# Shaping an antibody interface against Nse1

The starting design is an antibody Fv modelled against Nse1 (non-structural maintenance of chromosomes element 1) of *Schizosaccharomyces pombe*, with loops from both chains resting on the target. All structures and statements about binding here are computed predictions of interface quality, and none has been tested by experiment.

Target sequence: MEKERQDGLSDKHKFILQYIMCRTAGVDNEQVRELVQEQYGETATVEDVINELNNSLHNFDFKIKRVQDQLDGRLTLHFQNLSGDPVSQMATPYPPVQIELMRKIIEWIMKCDDYQYSLTTLQIQKLSRKEMGLAPSVIESHLHTFERDGWLRQREGIWTFTNHALAELDAYLHNEYESNLYECNACREIVIAGYVCDCGYCLHVYCCKHLAHVNCINCNTPWANATVIGRW

Starting design: VH: QVQLQQSGPRLVRPSQTLSLTCAISGDSVSDDSVAWSWIRQSPSRGLEWLGRTYYRSKWYDDYAVSVKSRITVNPDTSRNQFTLQLNSVTPEDTALYYCARDQGIVGAFLYYFDYWGQGTLVTVSS VL: QSALTQPASVSGSPGQSITISCTGTSSDVGGYNFVSWYQQHPDKAPKVLLYEVSNRPSGVSSRFSGSKSGNTASLTISGLQAEDQADYHCSSYTTSDTYVFGGGTKLTVL

This is the structural model for those sequences.
């Protein structure tokens, strides 16, 4: 048996932790599995190593969260700071105007109409001019910064949260936007890409596909008729 | 290493409440990657899942239809344990009761029980 | 009345391979790939052997393998050993978000 906790964490645990911490936008679970097997042997599991790290990290208000992609189910590991205001902490290198813009974008995504949980570049430019007086070219620059730093992602000018942002903002979104949230009935994580039945039963795109539900288990309405959450 | 240690009375009279406790070591009852289940075993019905509790930003529970009207599974974060309460028991509730960790990395997609308690034989008779 | 059907008993000699079946419906075994198998020695708690039909958790021998076709899942034990003598249970998650178990199979090593 490897000698654990001789100095808090073994050298192998510290290596795995550093690997995850250096990849601030998250790291593929399969890459970490390969490292765990290399360091601990073929029978070692990522789950055990991450659990042991989290037991030590909890004392410092840190955590490694495993996140499932809402569309394809790909698992990634994300190092989180649990203390304080997540938006302020993640935005620490930003000037005050960018911090305020990030808070506004979070609000606009969470309160957007028609279950979209996403905004076009034009929508962000229009809202930021109206509510903050910012020029469109300034917004494009800030959005590229937020994309580079792993907060937002876009496809064809449609912007939403990354998996990293969802993990970091989880407590914030639950505290500030409880009435605007959908949670998956299968895994209980926030839904920004999925389906909601008229009865309120809600699933991620991946959870719906993986569970092979043809109809909603609560009201028996076909999922083909459900309201789509998100633009994906 | 995760270990589950059960405790509770072994004899319960009909119409009373069966109450069992499962103490957790090596993990937290509020671990948001797993769930915590109760399963019972009898010669006539074999293994039977009863229900679970789990934390995902708040507490959730799911119960088997056969016992849903009588069952409560409660977490206790201060003692790092969870409990089974089964109301209005009959002799048909006589069984060997297990607590188990319901393994999940993210959500409920793994759907197996990786660690089990030692079992508590509960007899319901007058 | 278990929801999944297993043979009541099977037997084999050391070194042989044996297969235990677990038959359900389109609402469980046939509808999903969430079948798991447990080994239970006398007076012991069950121990997981396989999940998601064929995946082995850490520490489980490669002599245990699993498969599924239609509504029937199978556990195969190759190279049968005396310590394999135990009860074997299958389980499946259902489209009603519950778990169901088979009635169990007693394996006797001759």
């Amino acid at each position: 048996m490897e000698k654990e906790r001789q100095d808090g964490l073994s050298d192998k645990h510290k290596f795995i932790l550093q690997y995850i911490m250096c990849r601030t936008a998250g790291v593929d679970n399969e890459q970490v599995r390969e490292l765990v097997q290399e360091q601990y042997g073929e029978t070692a599991t990522v789950e055990d190593v991450i659990n042991e790290l989290n037991n030590s990290l909890h004392n410092f208000d840190f955590k490694i969260k495993r996140v499932q992609d809402q569309l394809d189910g790909r698992l990634t590991l994300h190092f989180q700071n649990l203390s304080g205001d997540p938006v302020s902490q993640m935005a620490t290198p930003y000037p005050p105007v960018q911090i305020e813009l990030m808070r506004k974008i979070i609000e606009w995504i969470m309160k957007c109409d028609d279950y979209q949980y996403s905004l076009t570049t034009l929508q962000i430019q229009k809202l930021s001019r109206k509510e903050m007086g910012l020029a469109p070219s300034v917004i494009e620059s800030h959005l590229h910064t937020f994309e580079r730093d792993g907060w937002l992602r876009q496809r064809e000018g449609i912007w939403t949260f990354t998996n990293h942002a969802l993990a970091e903002l989880d407590a914030y979104l639950h505290n500030e936007y409880e009435s605007n949230l959908y949670e998956c009935n299968a895994c209980r994580e926030i839904v920004i890409a999925g389906y909601v039945c008229d009865c309120g039963y809600c699933l991620h795109v991946y959870c719906c596909k993986h569970l092979a539900h043809v109809n909603c288990i609560n009201c028996n309405t076909p999922w083909a008729n459900a309201t789509v959450i998100g633009r994906w | 290493q995760v270990q589950l240690q059960q405790s509770g009375p072994r004899l319960v009279r009909p119409s009373q409440t069966l109450s069992l406790t499962c103490a957790i070591s090596g993990d937290s009852v509020s671990d948001d990657s797993v769930a915590w289940s109760w399963i019972r075993q009898s010669p006539s019905r074999g293994l039977e899942w009863l229900g679970r509790t789990y934390y995902r930003s708040k507490w959730y529970d799911d119960y088997a239809v056969s016992v849903k009207s009588r069952i409560t599974v409660n977490p206790d974060t201060s003692r790092n344990q969870f409990t089974l309460q089964l109301n209005s028991v009959t002799p048909e509730d006589t069984a060997l009761y297990y607590c188990a960790r319901d393994q999940g990395i993210v959500g409920a997609f793994l759907y197996y029980f990786d660690y089990w308690g030692q079992g508590t034989l509960v007899t319901v008779s007058s | 009345q278990s929801a999944l059907t297993q043979p009541a008993s099977v037997s084999g000699s050391p070194g042989q391979s044996i297969t235990i079946s677990c038959t359900g419906t389109s609402s469980d075994v046939g509808g999903y790939n969430f079948v798991s198998w447990y080994q239970q020695h006398p007076d012991k708690a069950p121990k997981v052997l396989l999940y998601e039909v064929s995946n082995r958790p850490s520490g489980v021998s490669s002599r245990f393998s699993g498969s599924k076709s239609g509504n029937t899942a199978s556990l195969t034990i190759s190279g049968l050993q005396a310590e394999d003598q135990a009860d074997y249970h299958c389980s499946s998650y259902t489209t009603s978000d519950t778990y169901v178990f088979g009635g169990g199979t007693k394996l006797t090593v001759l």

Residues are numbered sequentially along each chain, not by an antibody scheme. Heavy-chain CDR-H1 and CDR-H3 meet target strands carrying K63, R66 and L75, while CDR-H2 lies against target D170, H174, E183 and R188. Heavy-chain F109 and light-chain Y32 and F34 cover the target stretch from C207 to H213. Each step mutates the best design so far, called the parent.

## The rim and the target strands

Step 1 combines heavy-chain D32Q with light-chain Y32I/S58H/T95A. In the parent, heavy-chain D32 forms a salt bridge with target K63. Light-chain Y32 packs against target L211 and H213, hydrogen-bonding to the latter; light-chain S58 bonds to the target T43 backbone, and T95 grazes target H213 and I217. Computed binding drops sharply, and the parent stays. No reliable pose emerges, so the lost salt bridge and aromatic ring are only suspects.

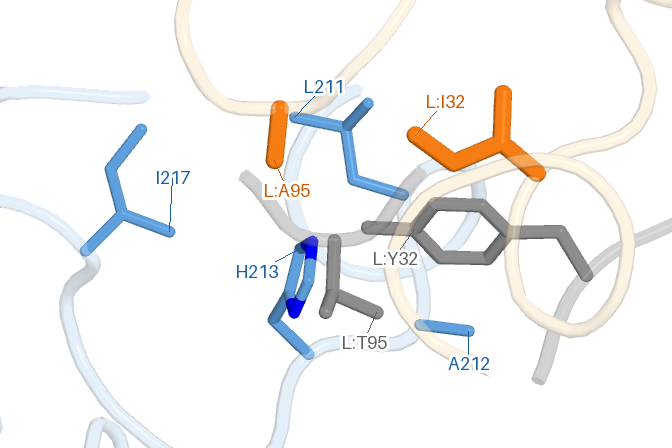
Light-chain Y32I/T95A near target L211, H213 and I217, with old side chains gray, new ones orange and target residues blue. Only one of the repeated predictions is pictured each time, with dashes for its possible hydrogen bonds; the text follows the consensus of the predictions, so the two can differ.

Step 2 makes heavy-chain S28R/V34Y/V106T/G107A and light-chain D97S. Heavy-chain S28 and V34 have no stable partner, V106 rests on target R66 and V67, and G107 grazes target C187. Light-chain D97 hydrogen-bonds to target Y201. Predicted affinity is higher, and this design becomes the parent. Heavy-chain R28 now lies against target H58, A107 meets target Q68, and Y34 brushes target E47 and R66. Heavy-chain T106 and light-chain S97 hold no lasting contact. The added packing may outweigh those losses, though no mutation can be credited alone.

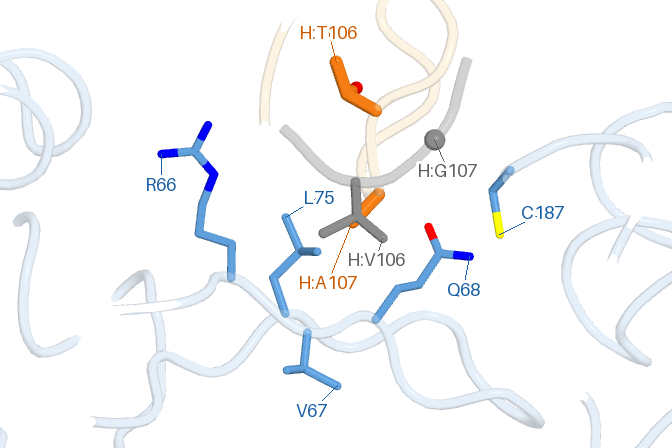
Heavy-chain V106T/G107A beside target R66, V67, Q68 and C187.

Step 3 tries heavy-chain R28Y/Y34K/A108S and light-chain E52Y/S58H. Of the old residues, only heavy-chain R28, on target H58, is firmly engaged. Heavy-chain Y34 skims target E47 and R66, and A108 target Q68 and L75; light-chain S58 skims the area of target T43, and light-chain E52 is free. Computed binding is about level, so the parent is kept. Heavy-chain Y28 covers target N55 and H58, and S108 hydrogen-bonds to target R66, but light-chain F34 leaves target H210 and L211. Gains and losses plausibly cancel.

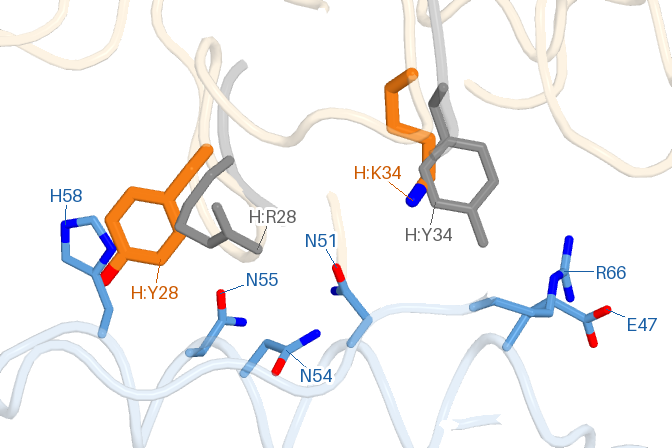
Heavy-chain R28Y/Y34K along target E47, N51, N55 and H58.

## The acidic patch and the H210 helix

Step 4 is heavy-chain S57R/T106D. The serine hydrogen-bonds to target D170 and leans on H174, whereas the threonine has no regular partner. Predicted affinity hardly moves, and neither mutation is retained. Heavy-chain R57 forms a salt bridge with target D170, and D106 another with target R66, while light-chain F34 again loses its packing. Charged groups must shed water to pair, which may also limit the benefit.

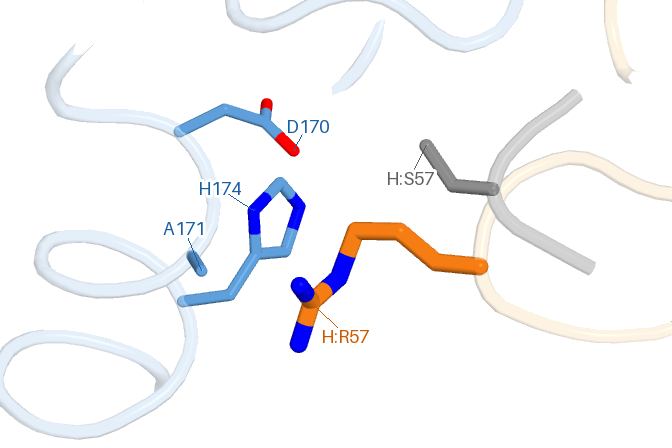
Heavy-chain S57R facing target D170, A171 and H174.

Step 5 joins heavy-chain T106A to light-chain F34Y/Y93W. Among these, only light-chain F34 has steady contacts, with target H210 and L211. Computed binding goes down, and the parent stands. The pose shifts: light-chain Y34 merely grazes target H210, W93 finds no partner, and heavy-chain F109 loses target Q68 and C207. The larger light-chain aromatics may fit poorly here, a cost that new salt bridges elsewhere apparently fail to repay.

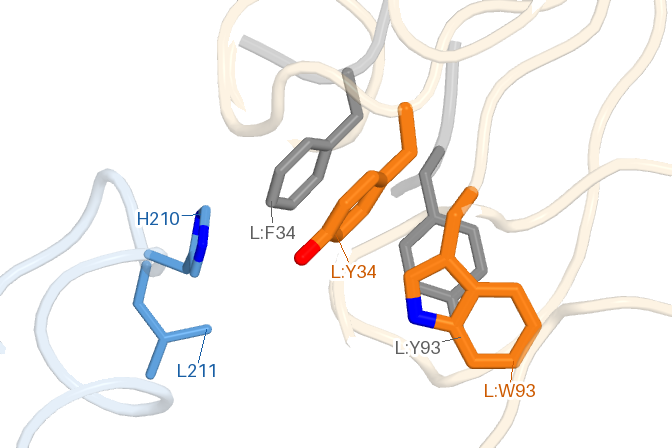
Light-chain F34Y/Y93W near target H210 and L211.

Step 6, heavy-chain S57R/T106A, again replaces the serine on target D170 and H174 and the unengaged threonine. Predicted affinity is essentially unchanged, as is the choice of parent. Heavy-chain R57 pairs with target D170 and E183 and bonds to H174 and the R188 backbone, while heavy-chain A106 brushes target R66. Arginine suits this acidic patch chemically, but heavy-chain R56 nears the like charge of target K65 and light-chain F34 loses target L211, perhaps offsetting the gain.

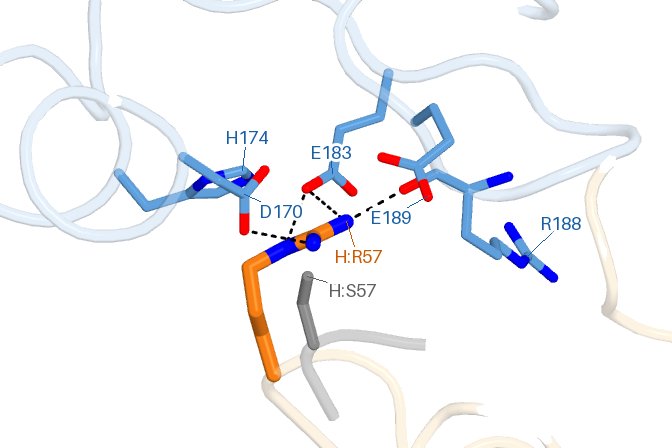
Heavy-chain S57R among target D170, H174, E183 and R188.

Step 7 introduces heavy-chain R28N/R56Y/F109I and light-chain F34Y/E52Y. Heavy-chain R28 rests on target H58, R56 on target R188, and F109 on target Q68, Y206, C207 and H210. Light-chain F34 covers target H210 and L211, and light-chain E52 is free. Predicted affinity is far lower, and the variant is discarded. Its pose is too uncertain to read contacts from. Altering both phenylalanines at the H210 helix is a plausible cause, but the lost arginines could matter too.

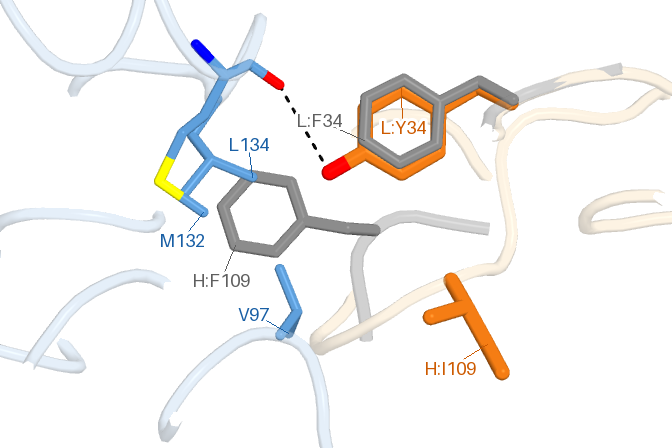
Heavy-chain F109I and light-chain F34Y, with the old binder laid onto the new pose near target V97, M132 and L134.

## CDR-H1 and CDR-H3 around target R66

Step 8 makes heavy-chain S33E/S37N/S57R/T106A and light-chain S36N. Heavy-chain S33 grazes target R66, heavy-chain S57 holds target D170 and H174, and the others lack stable contacts. Computed binding goes up, giving a new parent. Heavy-chain E33 forms salt bridges with target K63 and R66 and bonds to the R66 backbone. Heavy-chain R57 pairs with target D170, E183 and E189, and neither asparagine engages the target. Since S57R/T106A alone is neutral, the glutamate on the basic strand is the likeliest contributor, although it is not tested in isolation.

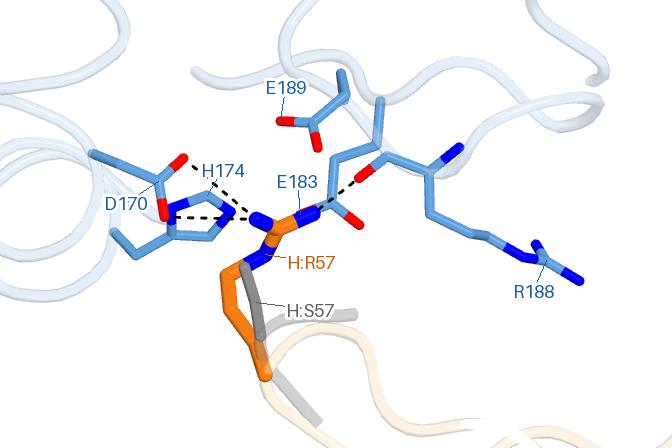
Heavy-chain S57R with target D170, H174, E183, R188 and E189.

Step 9 is heavy-chain A107P alone, replacing an alanine that now only brushes target Q68. Computed binding holds steady, and the parent remains. The proline packs against target Q68 and L75, but the pose shifts and heavy-chain Y115 loses its hydrogen bond to target D48. The ring seems to trade one contact for another.

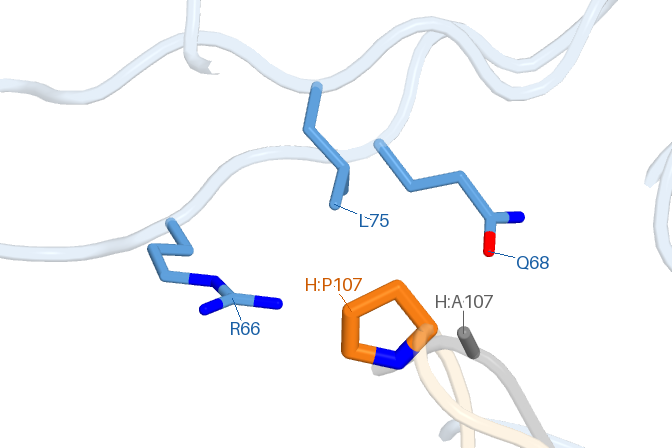
Heavy-chain A107P beside target R66, Q68 and L75.

Step 10 pairs heavy-chain A107P, at that same light contact with target Q68, with light-chain N36S, at a position without a target partner. Predicted affinity stays level, and neither is adopted. The proline again meets target Q68 and L75 in a shifted pose. The resemblance to step 9 suggests that light-chain N36 contributes little.

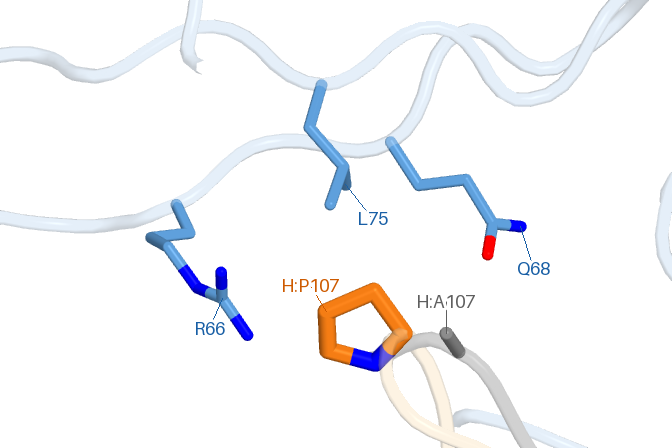
Heavy-chain A107P and target R66, Q68 and L75.

Step 11 uses heavy-chain D31S/A107P/A108S and light-chain N36S. The aspartate skims target N51, both alanines skim target Q68, and the light-chain asparagine is unengaged. There is no appreciable change in computed binding, so the parent is kept. Heavy-chain P107 rests on target R66 and L75, and A106 on target C187, but S31 and S108 make only glancing contact. Lost hydrogen bonds to target D48 and N51 may balance the new packing.

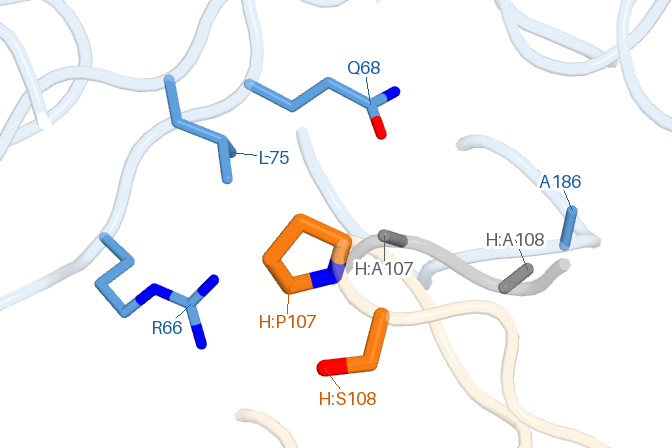
Heavy-chain A107P/A108S near target R66, Q68, L75 and A186.

Step 12 is heavy-chain D31S/E33Y/A107P. Besides the faint contacts with target N51 and Q68, it alters the glutamate paired with target K63 and R66. Predicted affinity is lower, and the variant is set aside. In a shifted pose, heavy-chain Y33 packs against target E47, I50 and R66 but cannot form salt bridges. The other two mutations are tolerated in step 11, so the loss of negative charge is the probable cause.

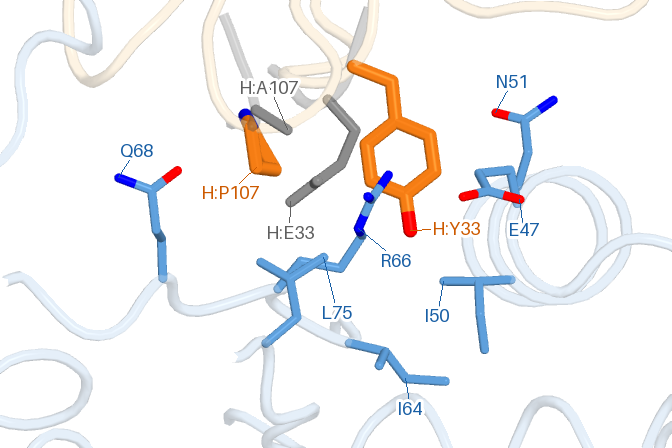
Heavy-chain E33Y/A107P among target E47, I50, R66, Q68 and L75.

Step 13 is heavy-chain D31S/N37S/A107P. The aspartate grazes target N51, the alanine grazes target Q68, and the asparagine has no steady partner. Computed binding goes up slightly, and this design becomes the parent. Heavy-chain S31 hydrogen-bonds to target N51, and P107 sits on target R66 and L75. Heavy-chain Y34 and R101 engage target D48, while heavy-chain G26 and Y115 lose hydrogen bonds. Restoring heavy-chain S37 may help the loops settle, but any such effect is indirect.

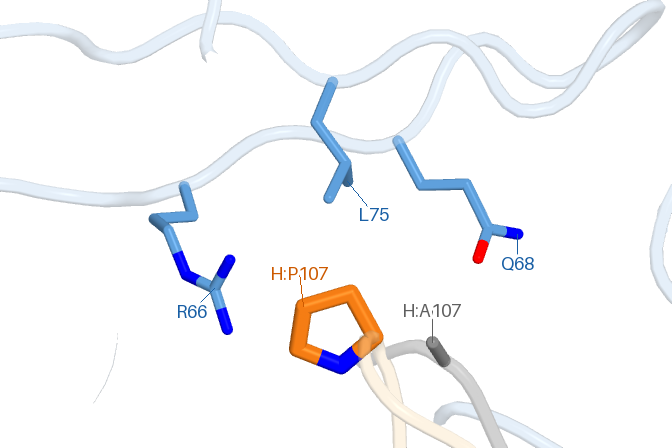
Heavy-chain A107P shown with target R66, Q68 and L75.

## The CDR-L3 edge

Step 14, light-chain T95L, replaces a threonine that lightly touches target H213 and I217. Predicted affinity is much the same, and the parent stays. The leucine packs against both residues, but heavy-chain F109 loses target C207 and H210, and heavy-chain R28 loses target H58. Better packing at this edge appears to cost packing elsewhere.

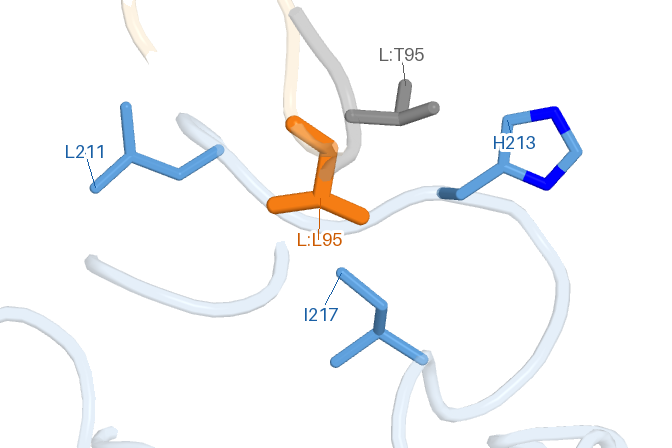
Light-chain T95L beside target L211, H213 and I217.

## The interface as a whole

The best design comes from step 13. It carries heavy-chain S28R/D31S/S33E/V34Y/S57R/V106A/G107P and light-chain S36N/D97S. Its predicted affinity is far higher than that of the start, with moderate confidence in the modelled interface.

Final design: VH: QVQLQQSGPRLVRPSQTLSLTCAISGDRVSSDEYAWSWIRQSPSRGLEWLGRTYYRRKWYDDYAVSVKSRITVNPDTSRNQFTLQLNSVTPEDTALYYCARDQGIAPAFLYYFDYWGQGTLVTVSS VL: QSALTQPASVSGSPGQSITISCTGTSSDVGGYNFVNWYQQHPDKAPKVLLYEVSNRPSGVSSRFSGSKSGNTASLTISGLQAEDQADYHCSSYTTSSTYVFGGGTKLTVL

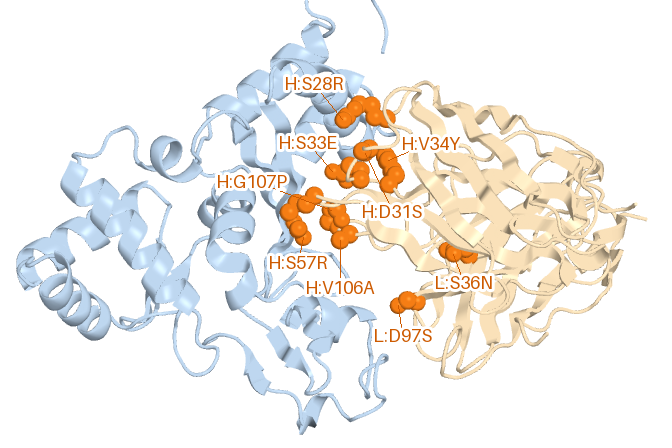
The whole final complex, with the target pale blue, the binder pale orange and side chains that differ from the start as orange spheres.

The predictions favor acidic residues at heavy-chain 32 and 33, facing target K63 and R66, with the clearest evidence for glutamate at 33. Nearby, heavy-chain R28 supplies packing, and S31, Y34 and R101 supply polar partners, along the target helix from D48 to H58. Heavy-chain Y54, R56 and Y60 surround target R188. Heavy-chain R57 complements target D170 and E183, and P107 fits against target R66 and L75, although neither is shown to raise computed binding alone.

Over target C207 to H213, the predictions favor keeping the aromatic rings of heavy-chain F109 and light-chain Y32 and F34. Every variant that alters one has lower predicted affinity, though always alongside other mutations. They argue against disturbing this cluster, against trading the charge at heavy-chain 33 for bulk, and against assuming that an extra local contact improves the whole interface.